Shaping a nanobody to fit guanylate kinase

How does a binder grip a surface where positive and negative side chains lie close together among aromatic rings? Burying a charge costs it its water, and a group that attracts one neighbor may repel the next. That is the problem posed by this site on a guanylate kinase from the Bacteroidota/Chlorobiota group.

Target sequence: MPNTKKKLIVLSSPSGGGKSTVARYLLRTFPQLQFSISATTRPKRPRETHGKEYYFMDIPEFFRKLQNNEMIESEEIFGQYYGTLKSEIDKAINQGKILVFDVDVKGALSLKETYPEESVLIFLTPADKSALAERLRRRHTETEEQVQKRLKRAEMEIGKATEFDHVILNDVLVDTFEEVKAIVEKYLKS

Starting nanobody: QVQLVESGGGSVQAGGSLRLSCVASGDISNIEMMGWFRQAPGKEREGVAALDLETDETYYADSVKGRFTVSLDNAKNTVYLQMNSLKPEDTALYYCAADIPDEGRSRGRDAFEYWGQGTQVTVSA

Here is the predicted structure of the unmutated complex.
Amino acid sequence: MPNTKKKLIVLSSPSGGGKSTVARYLLRTFPQLQFSISATTRPKRPRETHGKEYYFMDIPEFFRKLQNNEMIESEEIFGQYYGTLKSEIDKAINQGKILVFDVDVKGALSLKETYPEESVLIFLTPADKSALAERLRRRHTETEEQVQKRLKRAEMEIGKATEFDHVILNDVLVDTFEEVKAIVEKYLKS
Amino acid sequence: QVQLVESGGGSVQAGGSLRLSCVASGDISNIEMMGWFRQAPGKEREGVAALDLETDETYYADSVKGRFTVSLDNAKNTVYLQMNSLKPEDTALYYCAADIPDEGRSRGRDAFEYWGQGTQVTVSA
Repeated sequence: MPNTKKKLIVLSSPSGGGKSTVARYLLRTFPQLQFSISATTRPKRPRETHGKEYYFMDIPEFFRKLQNNEMIESEEIFGQYYGTLKSEIDKAINQGKILVFDVDVKGALSLKETYPEESVLIFLTPADKSALAERLRRRHTETEEQVQKRLKRAEMEIGKATEFDHVILNDVLVDTFEEVKAIVEKYLKS
Repeated sequence: QVQLVESGGGSVQAGGSLRLSCVASGDISNIEMMGWFRQAPGKEREGVAALDLETDETYYADSVKGRFTVSLDNAKNTVYLQMNSLKPEDTALYYCAADIPDEGRSRGRDAFEYWGQGTQVTVSA
């Protein structure tokens, strides 16, 4: 008998790298998975349909829903807003759909808090703390103070990995794909 | 496969101007939006400006409205970021990015799958 309680597969990573690639891999691999339809304040393109690509709304309506706790998470980019409606998650669960999310750590923890029985949280972590520090030092000609500030932020996010159901090394993409696939297969089949 | 190459970064004094360029090549026919992001030391990457290639709509972060202008040269497959009235807080590595037009799957900044290597902008007081 499949585990029908696990309807939300939530991916997160400390620097935002790699989770979208893994999310798309899961969607190609498991046809029963789909992305949640997001809400946005971006104007609809003529070829787009409300409720298909996005739930389109104006900024006052978006903020009304946000203030009324109708959003599970939200973000702003280029002066426009994006978020996930609780009603969309509830509807998808009631329809027997299984959703994939690629969100930051705060969004992932919000999903787990709101849907503790339905959520599977998967954290994609870099090889180790030493490898992360080395990457930060090589990529920039920053002062050691600036490197330490970025490392402290990344360490804080990695420290929250203990709140996730699974922690997966995100170093070699093929290995990451195989590990995530095995985890998701277990939840879909059990 | 899409390749994005930025140019035009450099050092200027506060109040100065720079123009960034991003040349897109490869399988570019399906790109719906191109944008500029920046990452200052110790900060998260943030969206700066974007251009919808289908509708010609432009979008700007509040911090750059009125100072920055994004535009397109279709003949050269090049997106520009004109940066005027530059401030020290505009100092960052600037990235060009392009979205993947997946039906119902665009998720704000996560919709941008293709990225350039970045060009440094440094604004001195």

All structures and rankings here are computed predictions of the interface, and none has been checked by experiment. Numbering runs sequentially along each chain, without an antibody scheme. Each variant is made from the current lead, the best nanobody so far.

What do Y59R and S106M do, when binder Tyr59 in CDR2 rests against target Arg42, Pro43, Phe78 and Gln80, and Ser106 in CDR3 makes a backbone hydrogen bond to target Tyr54? The variant ranks far lower, with no reliable pose. Replacing a ring with a positive charge near Arg42 may be costly, though either substitution could be responsible.

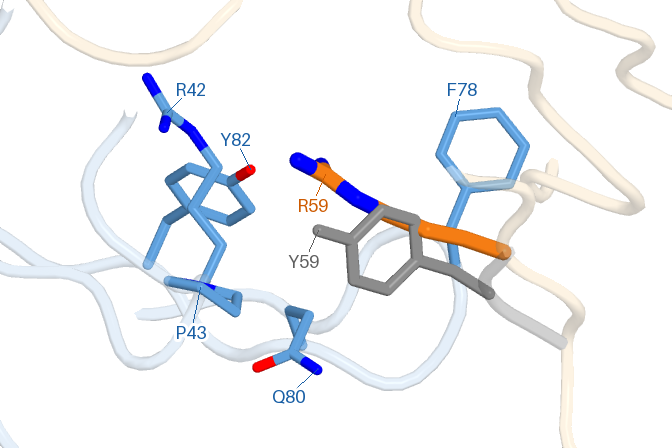
Y59R near target Arg42, Pro43, Phe78 and Gln80, with the old side chain gray, the new one orange and target residues blue. Here and below, any dashes link polar atoms that lie close in one sampled model; the text goes by what most predictions agree on, which may be fewer bonds.

What if Y59R comes instead with E54D, which shortens the binder glutamate salt-bridged to target Arg47? Again the variant ranks far lower and cannot be placed confidently. Suspicion falls on the shared loss of Tyr59, although Y59R is never tested alone.

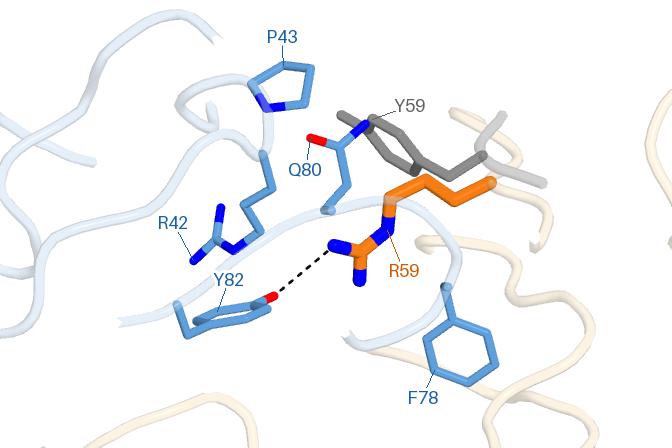
Y59R beside target Arg42, Pro43, Phe78 and Gln80.

How do E57N and R109K fare, given that binder Glu57 has no steady partner and Arg109 hydrogen-bonds to the backbone of target Glu76? This pair ranks higher and becomes the current lead. Asn57 only grazes target Pro43, and Lys109 target Ile77, so the contacts do not explain the gain.

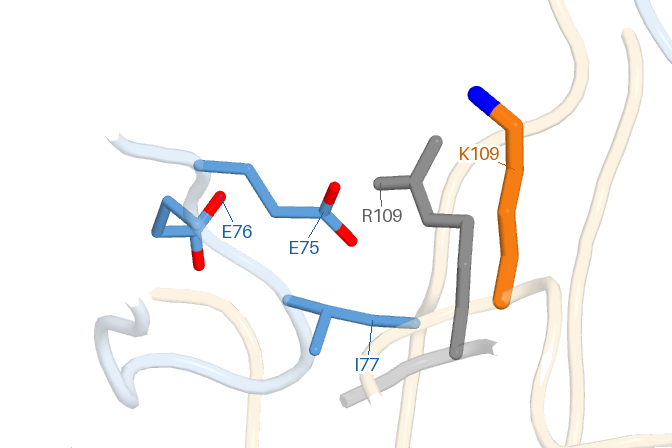
R109K near target Glu75, Glu76 and Ile77.

What follows from G104I and K109E in CDR3, where Gly104 brushes target Arg24 and Phe35, and Lys109 brushes target Ile77? The variant ranks higher, and both substitutions are kept. Ile104 settles against target Ser20, Arg24 and Phe35, while Glu109 makes only faint contacts. Binder Glu103 and Arg105 gain salt bridges to target Arg28 and Glu48, respectively. Isoleucine plausibly fills space that glycine leaves empty, but the charge reversal may also contribute.

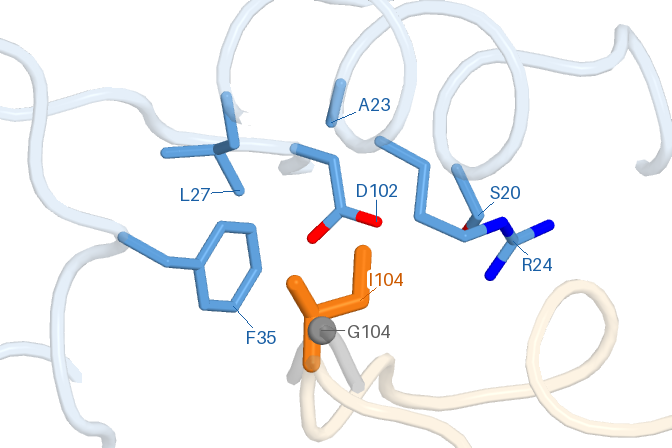
G104I among target Ser20, Arg24, Leu27 and Phe35.

What about T55S, N57L and R107A? Binder Thr55 leans on target Arg45, Asn57 grazes target Pro43, and Arg107 now hydrogen-bonds to target Ser38 and Thr84 and pairs with Glu73 and Glu75. The result ranks lower. Leu57 meets Pro43 more fully, but Ser55 loses contact and Ala107 retains only target Tyr82. Losing the arginine's polar network is a likely cost.

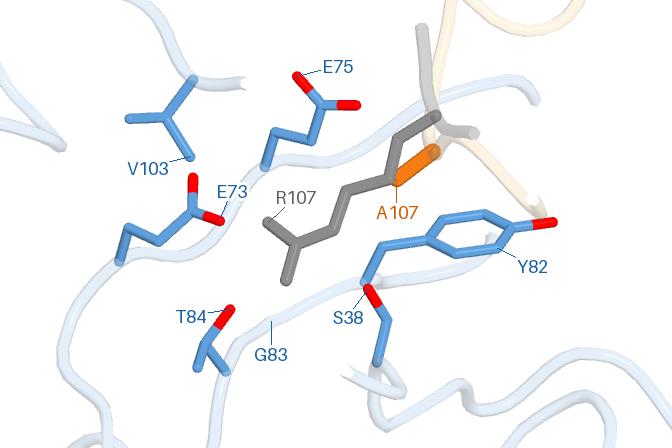
R107A near target Ser38, Glu73, Glu75 and Tyr82.

How does the site take T55R and F112H, where binder Thr55 contacts target Arg45 and Phe112 lies against target Phe78? The variant ranks far lower, without a dependable pose. Arginine may repel Arg45, and histidine offers Phe78 a smaller, more polar ring.

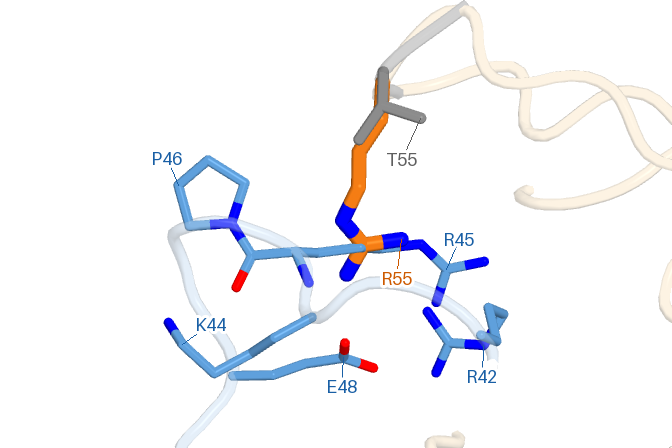
T55R laid onto the earlier pose, near target Arg42, Lys44 and Arg45.

And A50N with D52S, when binder Ala50 sits against target Phe78 and Asp52 forms a salt bridge with target Arg45? No convincing complex emerges, and the pair ranks far lower. An amide may crowd a nonpolar contact, while serine cannot balance the arginine's charge.

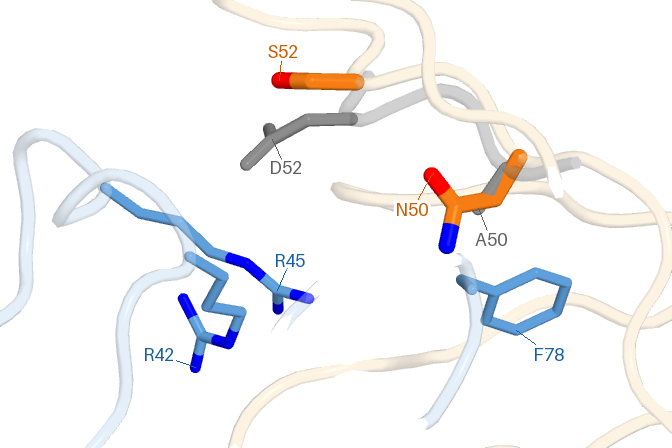
D52S and A50N with target Arg42, Arg45 and Phe78.

What comes of E32Y, G35W and R105S? Binder Glu32 pairs with target Arg45, Gly35 just reaches target Phe78, and Arg105 bridges to target Glu48 while lying on Glu53 and Tyr54. This variant ranks far lower, its placement uncertain. Lost salt bridges or the bulk of tryptophan could account for that.

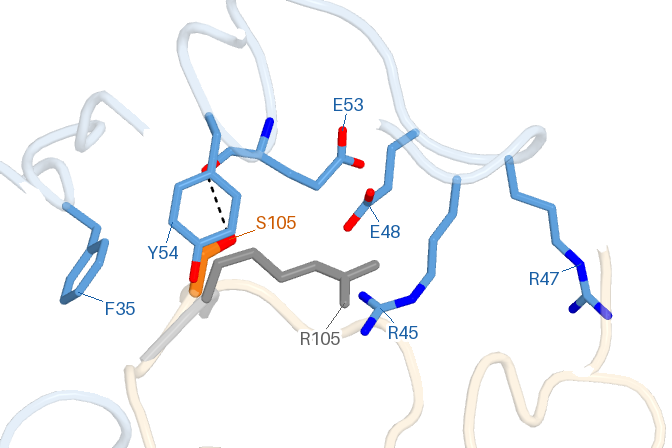
R105S near target Glu48, Glu53 and Tyr54.

Where do G35R, Y59W and I104R lead? Binder Gly35 and Tyr59 border target Phe78, and Ile104 contacts target Ser20, Arg24 and Phe35. The combination ranks far lower and yields no trustworthy pose. All three side chains grow, and two bring charge toward aromatic surfaces, so crowding and poor solvation are plausible causes.

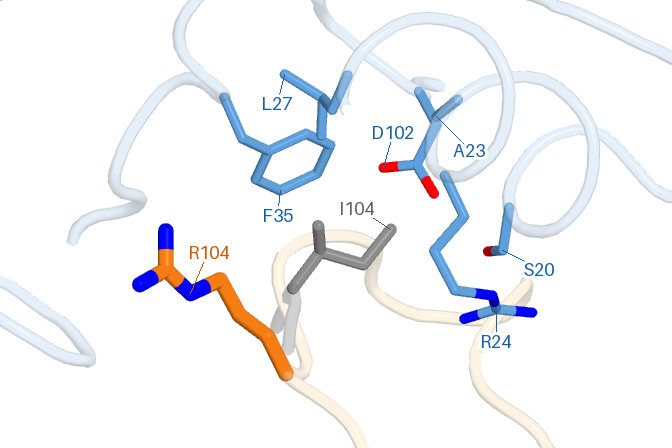
I104R laid onto the earlier pose, near target Arg24, Leu27 and Phe35.

What if Y59W accompanies E103L and R105P, altering the ring against target Phe78 and the residues paired with target Arg28 and Glu48? It too ranks far lower, with the pose unresolved. Tryptophan may fit the tyrosine's place poorly, but the other substitutions cloud that reading.

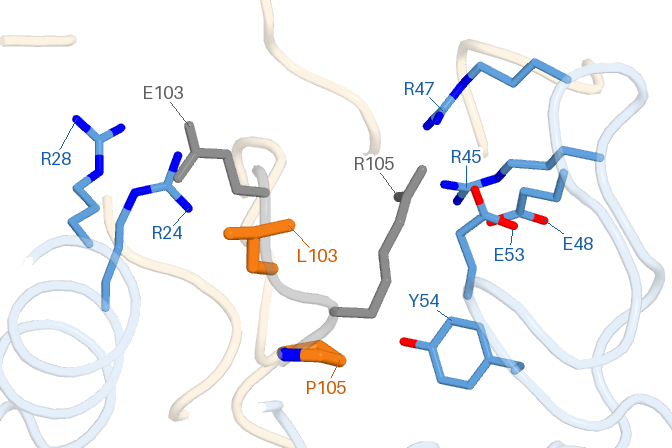
R105P and E103L near target Arg28, Glu48 and Tyr54.

How do E103D, R105K and D110N compare, when the old residues form salt bridges with target Arg28, Glu48 and Lys19, respectively? They rank about level with the current lead, which stays. Asp103 loses its partner, Lys105 still lies on target Glu53 and Tyr54, and Asn110 hydrogen-bonds to target Lys19 and Asp102. These three salt bridges appear dispensable.

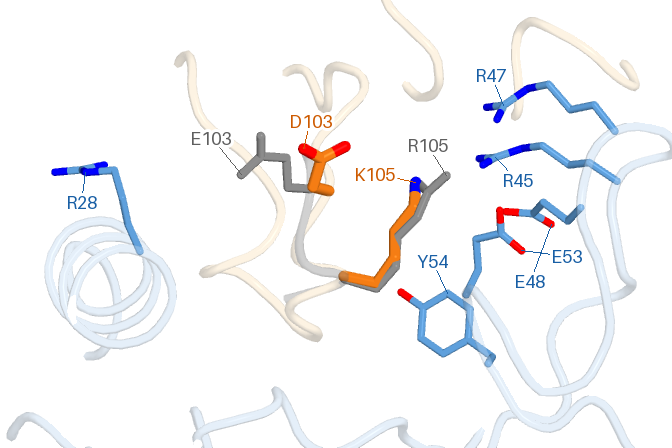
R105K and E103D near target Arg28, Glu48, Glu53 and Tyr54.

What happens with E32L, R105P and D110E, at binder residues paired with target Arg45, Glu48 and Lys19? The ranking is essentially unchanged, and the variant is not kept. Leu32 scarcely reaches Arg45, Pro105 rests on target Glu53 and Tyr54, and Glu110 preserves the Lys19 bridge. Packing may matter more than charge at position 105.

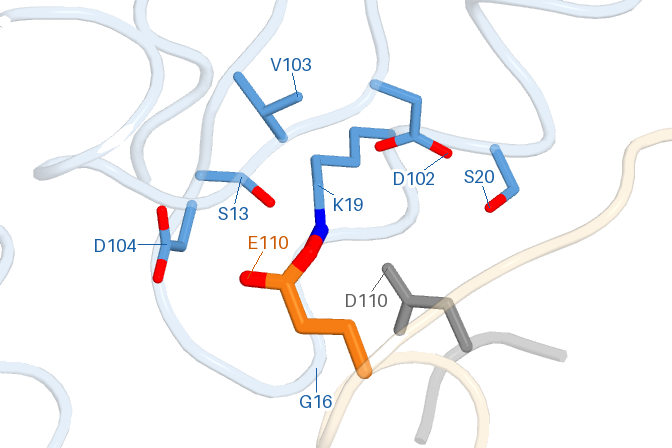
D110E near target Lys19 and Asp102.

What of R105G and E109R, given that binder Arg105 covers target Glu53 and Tyr54, and Glu109 skims target Ser15, Gly16 and Ile77? The pair ranks far lower. Gly105 only brushes target Phe35, and Arg109 makes faint contact with target Glu75 and Asp104. Glycine gives up the packing and may loosen the loop, though the charge reversal could share the blame.

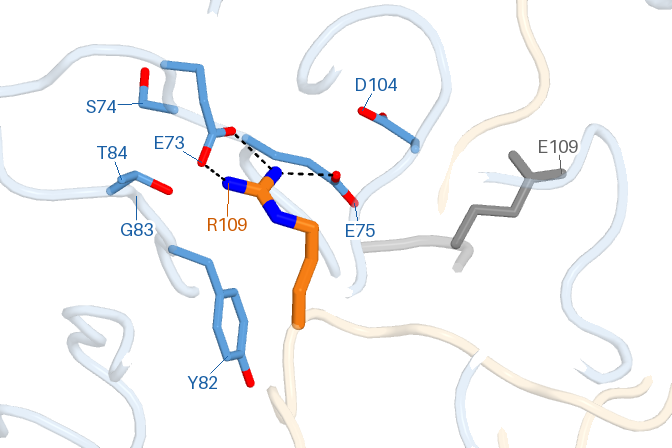
E109R near target Glu75 and Asp104, with the old binder laid onto the new pose.

How do D52S and D110W turn out, replacing the aspartates paired with target Arg45 and Lys19? They rank far lower, leaving no credible pose. Both variants carrying D52S fall this way, which suggests that Asp52 matters, but tryptophan may also be too large beside Lys19.

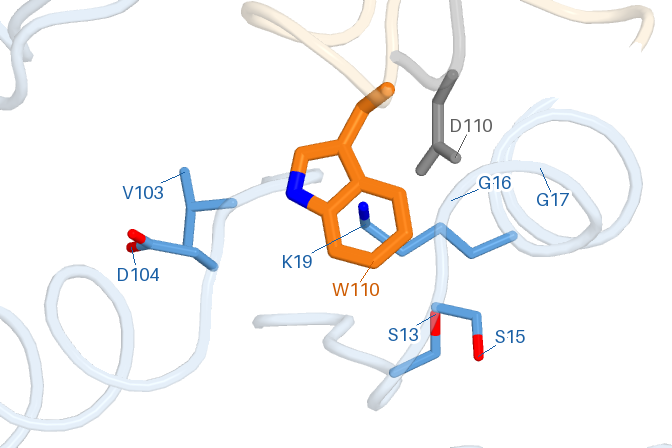
D110W near target Ser15, Gly16 and Lys19.

What is the effect of G35F and A50G, where binder Gly35 grazes target Phe78 and Ala50 sits against it? This variant ranks lower. The new phenylalanine reaches Phe78, but Gly50 loses contact, binder Phe37 leaves target Ile77, and Tyr59 leaves target Arg42 and Pro43. Moving the bulk seems to disturb the surrounding fit.

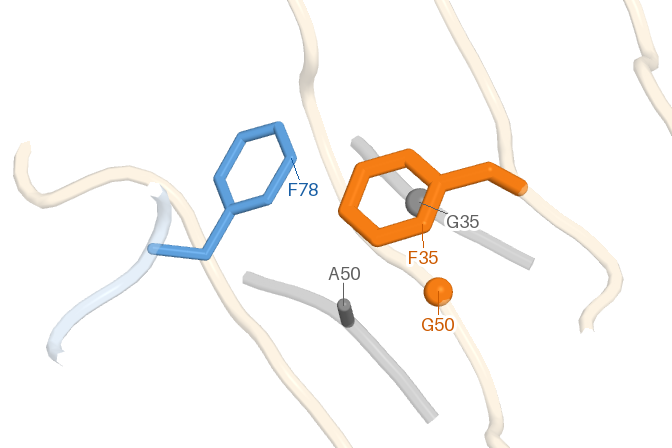
G35F and A50G beside target Phe78.

What do D99K and R107Y change, when binder Asp99 has no steady contact and Arg107 pairs with target Glu73 and Glu75? The variant ranks about the same, so the current lead remains. Lys99 grazes target Tyr54, while Tyr107 hydrogen-bonds to Glu73 and lies against target Glu75 and Tyr82. A large side chain with a hydrogen-bond donor can apparently stand in for arginine.

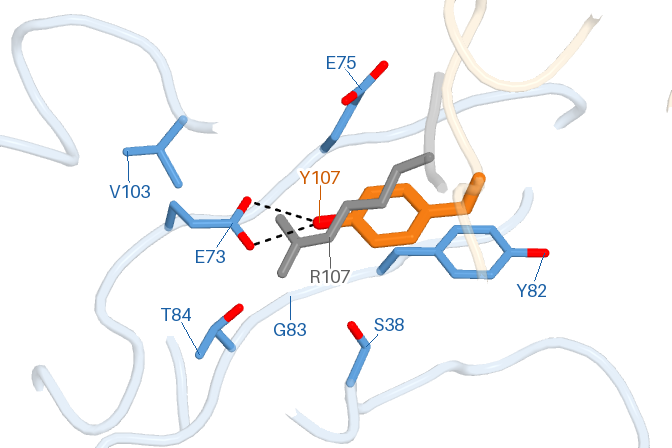
R107Y among target Glu73, Glu75 and Tyr82.

How do P101R, R105P and D110S perform? Binder Pro101 has no steady partner, Arg105 touches target Glu48, Glu53 and Tyr54 near the like charge of target Arg45, and Asp110 pairs with target Lys19. The variant ranks higher and becomes the current lead. Pro105 fits against target Phe35, Glu53 and Tyr54, Ser110 hydrogen-bonds to Lys19, and Arg101 contacts target Arg47 despite their matching charges. Proline may steady the loop and ease repulsion, but earlier variants containing it show no gain, so the credit stays with the combination.

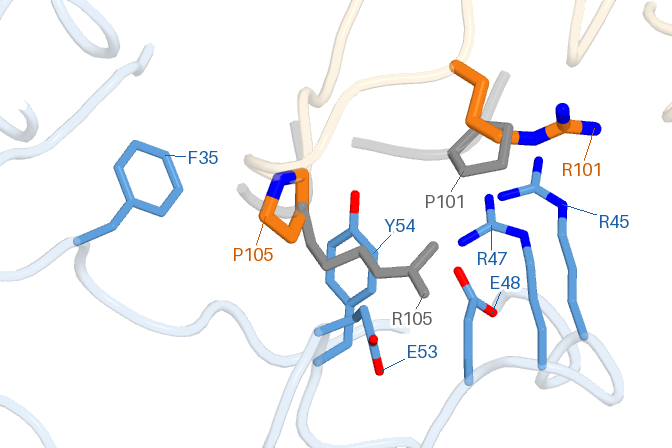
R105P and P101R near target Phe35, Arg47, Glu53 and Tyr54.

What results from E32W and E109L, when binder Glu32 now bridges target Arg45 and Arg47, and Glu109 touches target Ser15? The pair ranks lower. Trp32 lies on Arg45 without balancing its charge, Leu109 merely grazes target Ile77, and binder Asp52 and Glu54 lose packing against the two arginines. A weakened acidic cluster is one likely reason.

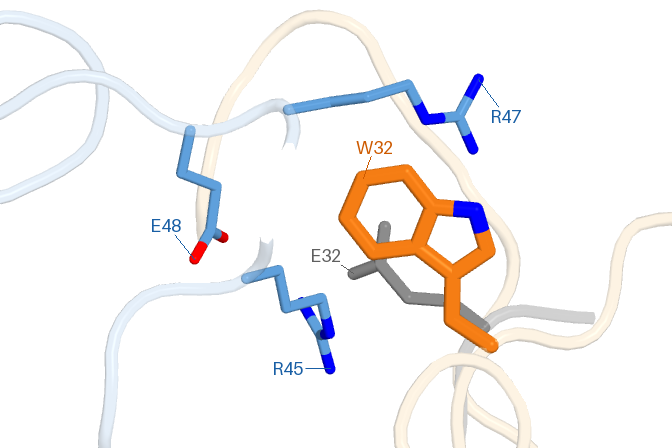
E32W near target Arg45, Arg47 and Glu48.

Which design ranks highest overall? It carries E57N, P101R, G104I, R105P, R109E (by way of lysine) and D110S, and it ranks far higher than the start, with a confidently predicted interface.

Final sequence: QVQLVESGGGSVQAGGSLRLSCVASGDISNIEMMGWFRQAPGKEREGVAALDLETDNTYYADSVKGRFTVSLDNAKNTVYLQMNSLKPEDTALYYCAADIRDEIPSRGESAFEYWGQGTQVTVSA

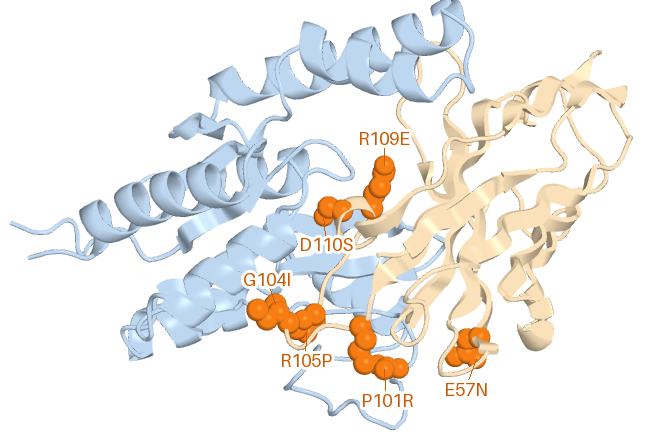
The final complex, with the target pale blue, the binder pale orange and side chains that differ from the start as orange spheres.

What, then, does this target want? The predictions favor a close nonpolar fit around target Phe78, supplied by binder Phe37, Ala50, Tyr59 and Phe112, with position 35 left small. They favor acids at binder positions 32, 52 and 54 facing target Arg45 and Arg47, although one variant tolerates leucine at 32. Further modelled salt bridges join binder Glu44 to target Arg153 and Lys160, and binder Asp102 to target Arg24.

In CDR3, they favor a hydrophobic residue at 104 against target Leu27 and Phe35, a side chain such as proline at 105 covering target Tyr54, a large hydrogen-bond donor at 107 reaching target Glu73, and a modest polar group at 110 for target Lys19. Lower-ranking variants replace Tyr59 or Asp52, crowd target Phe78, put arginine at 55 or 104, or cut 105 to glycine or 107 to alanine. Because the substitutions always come in groups, each preference remains an inference.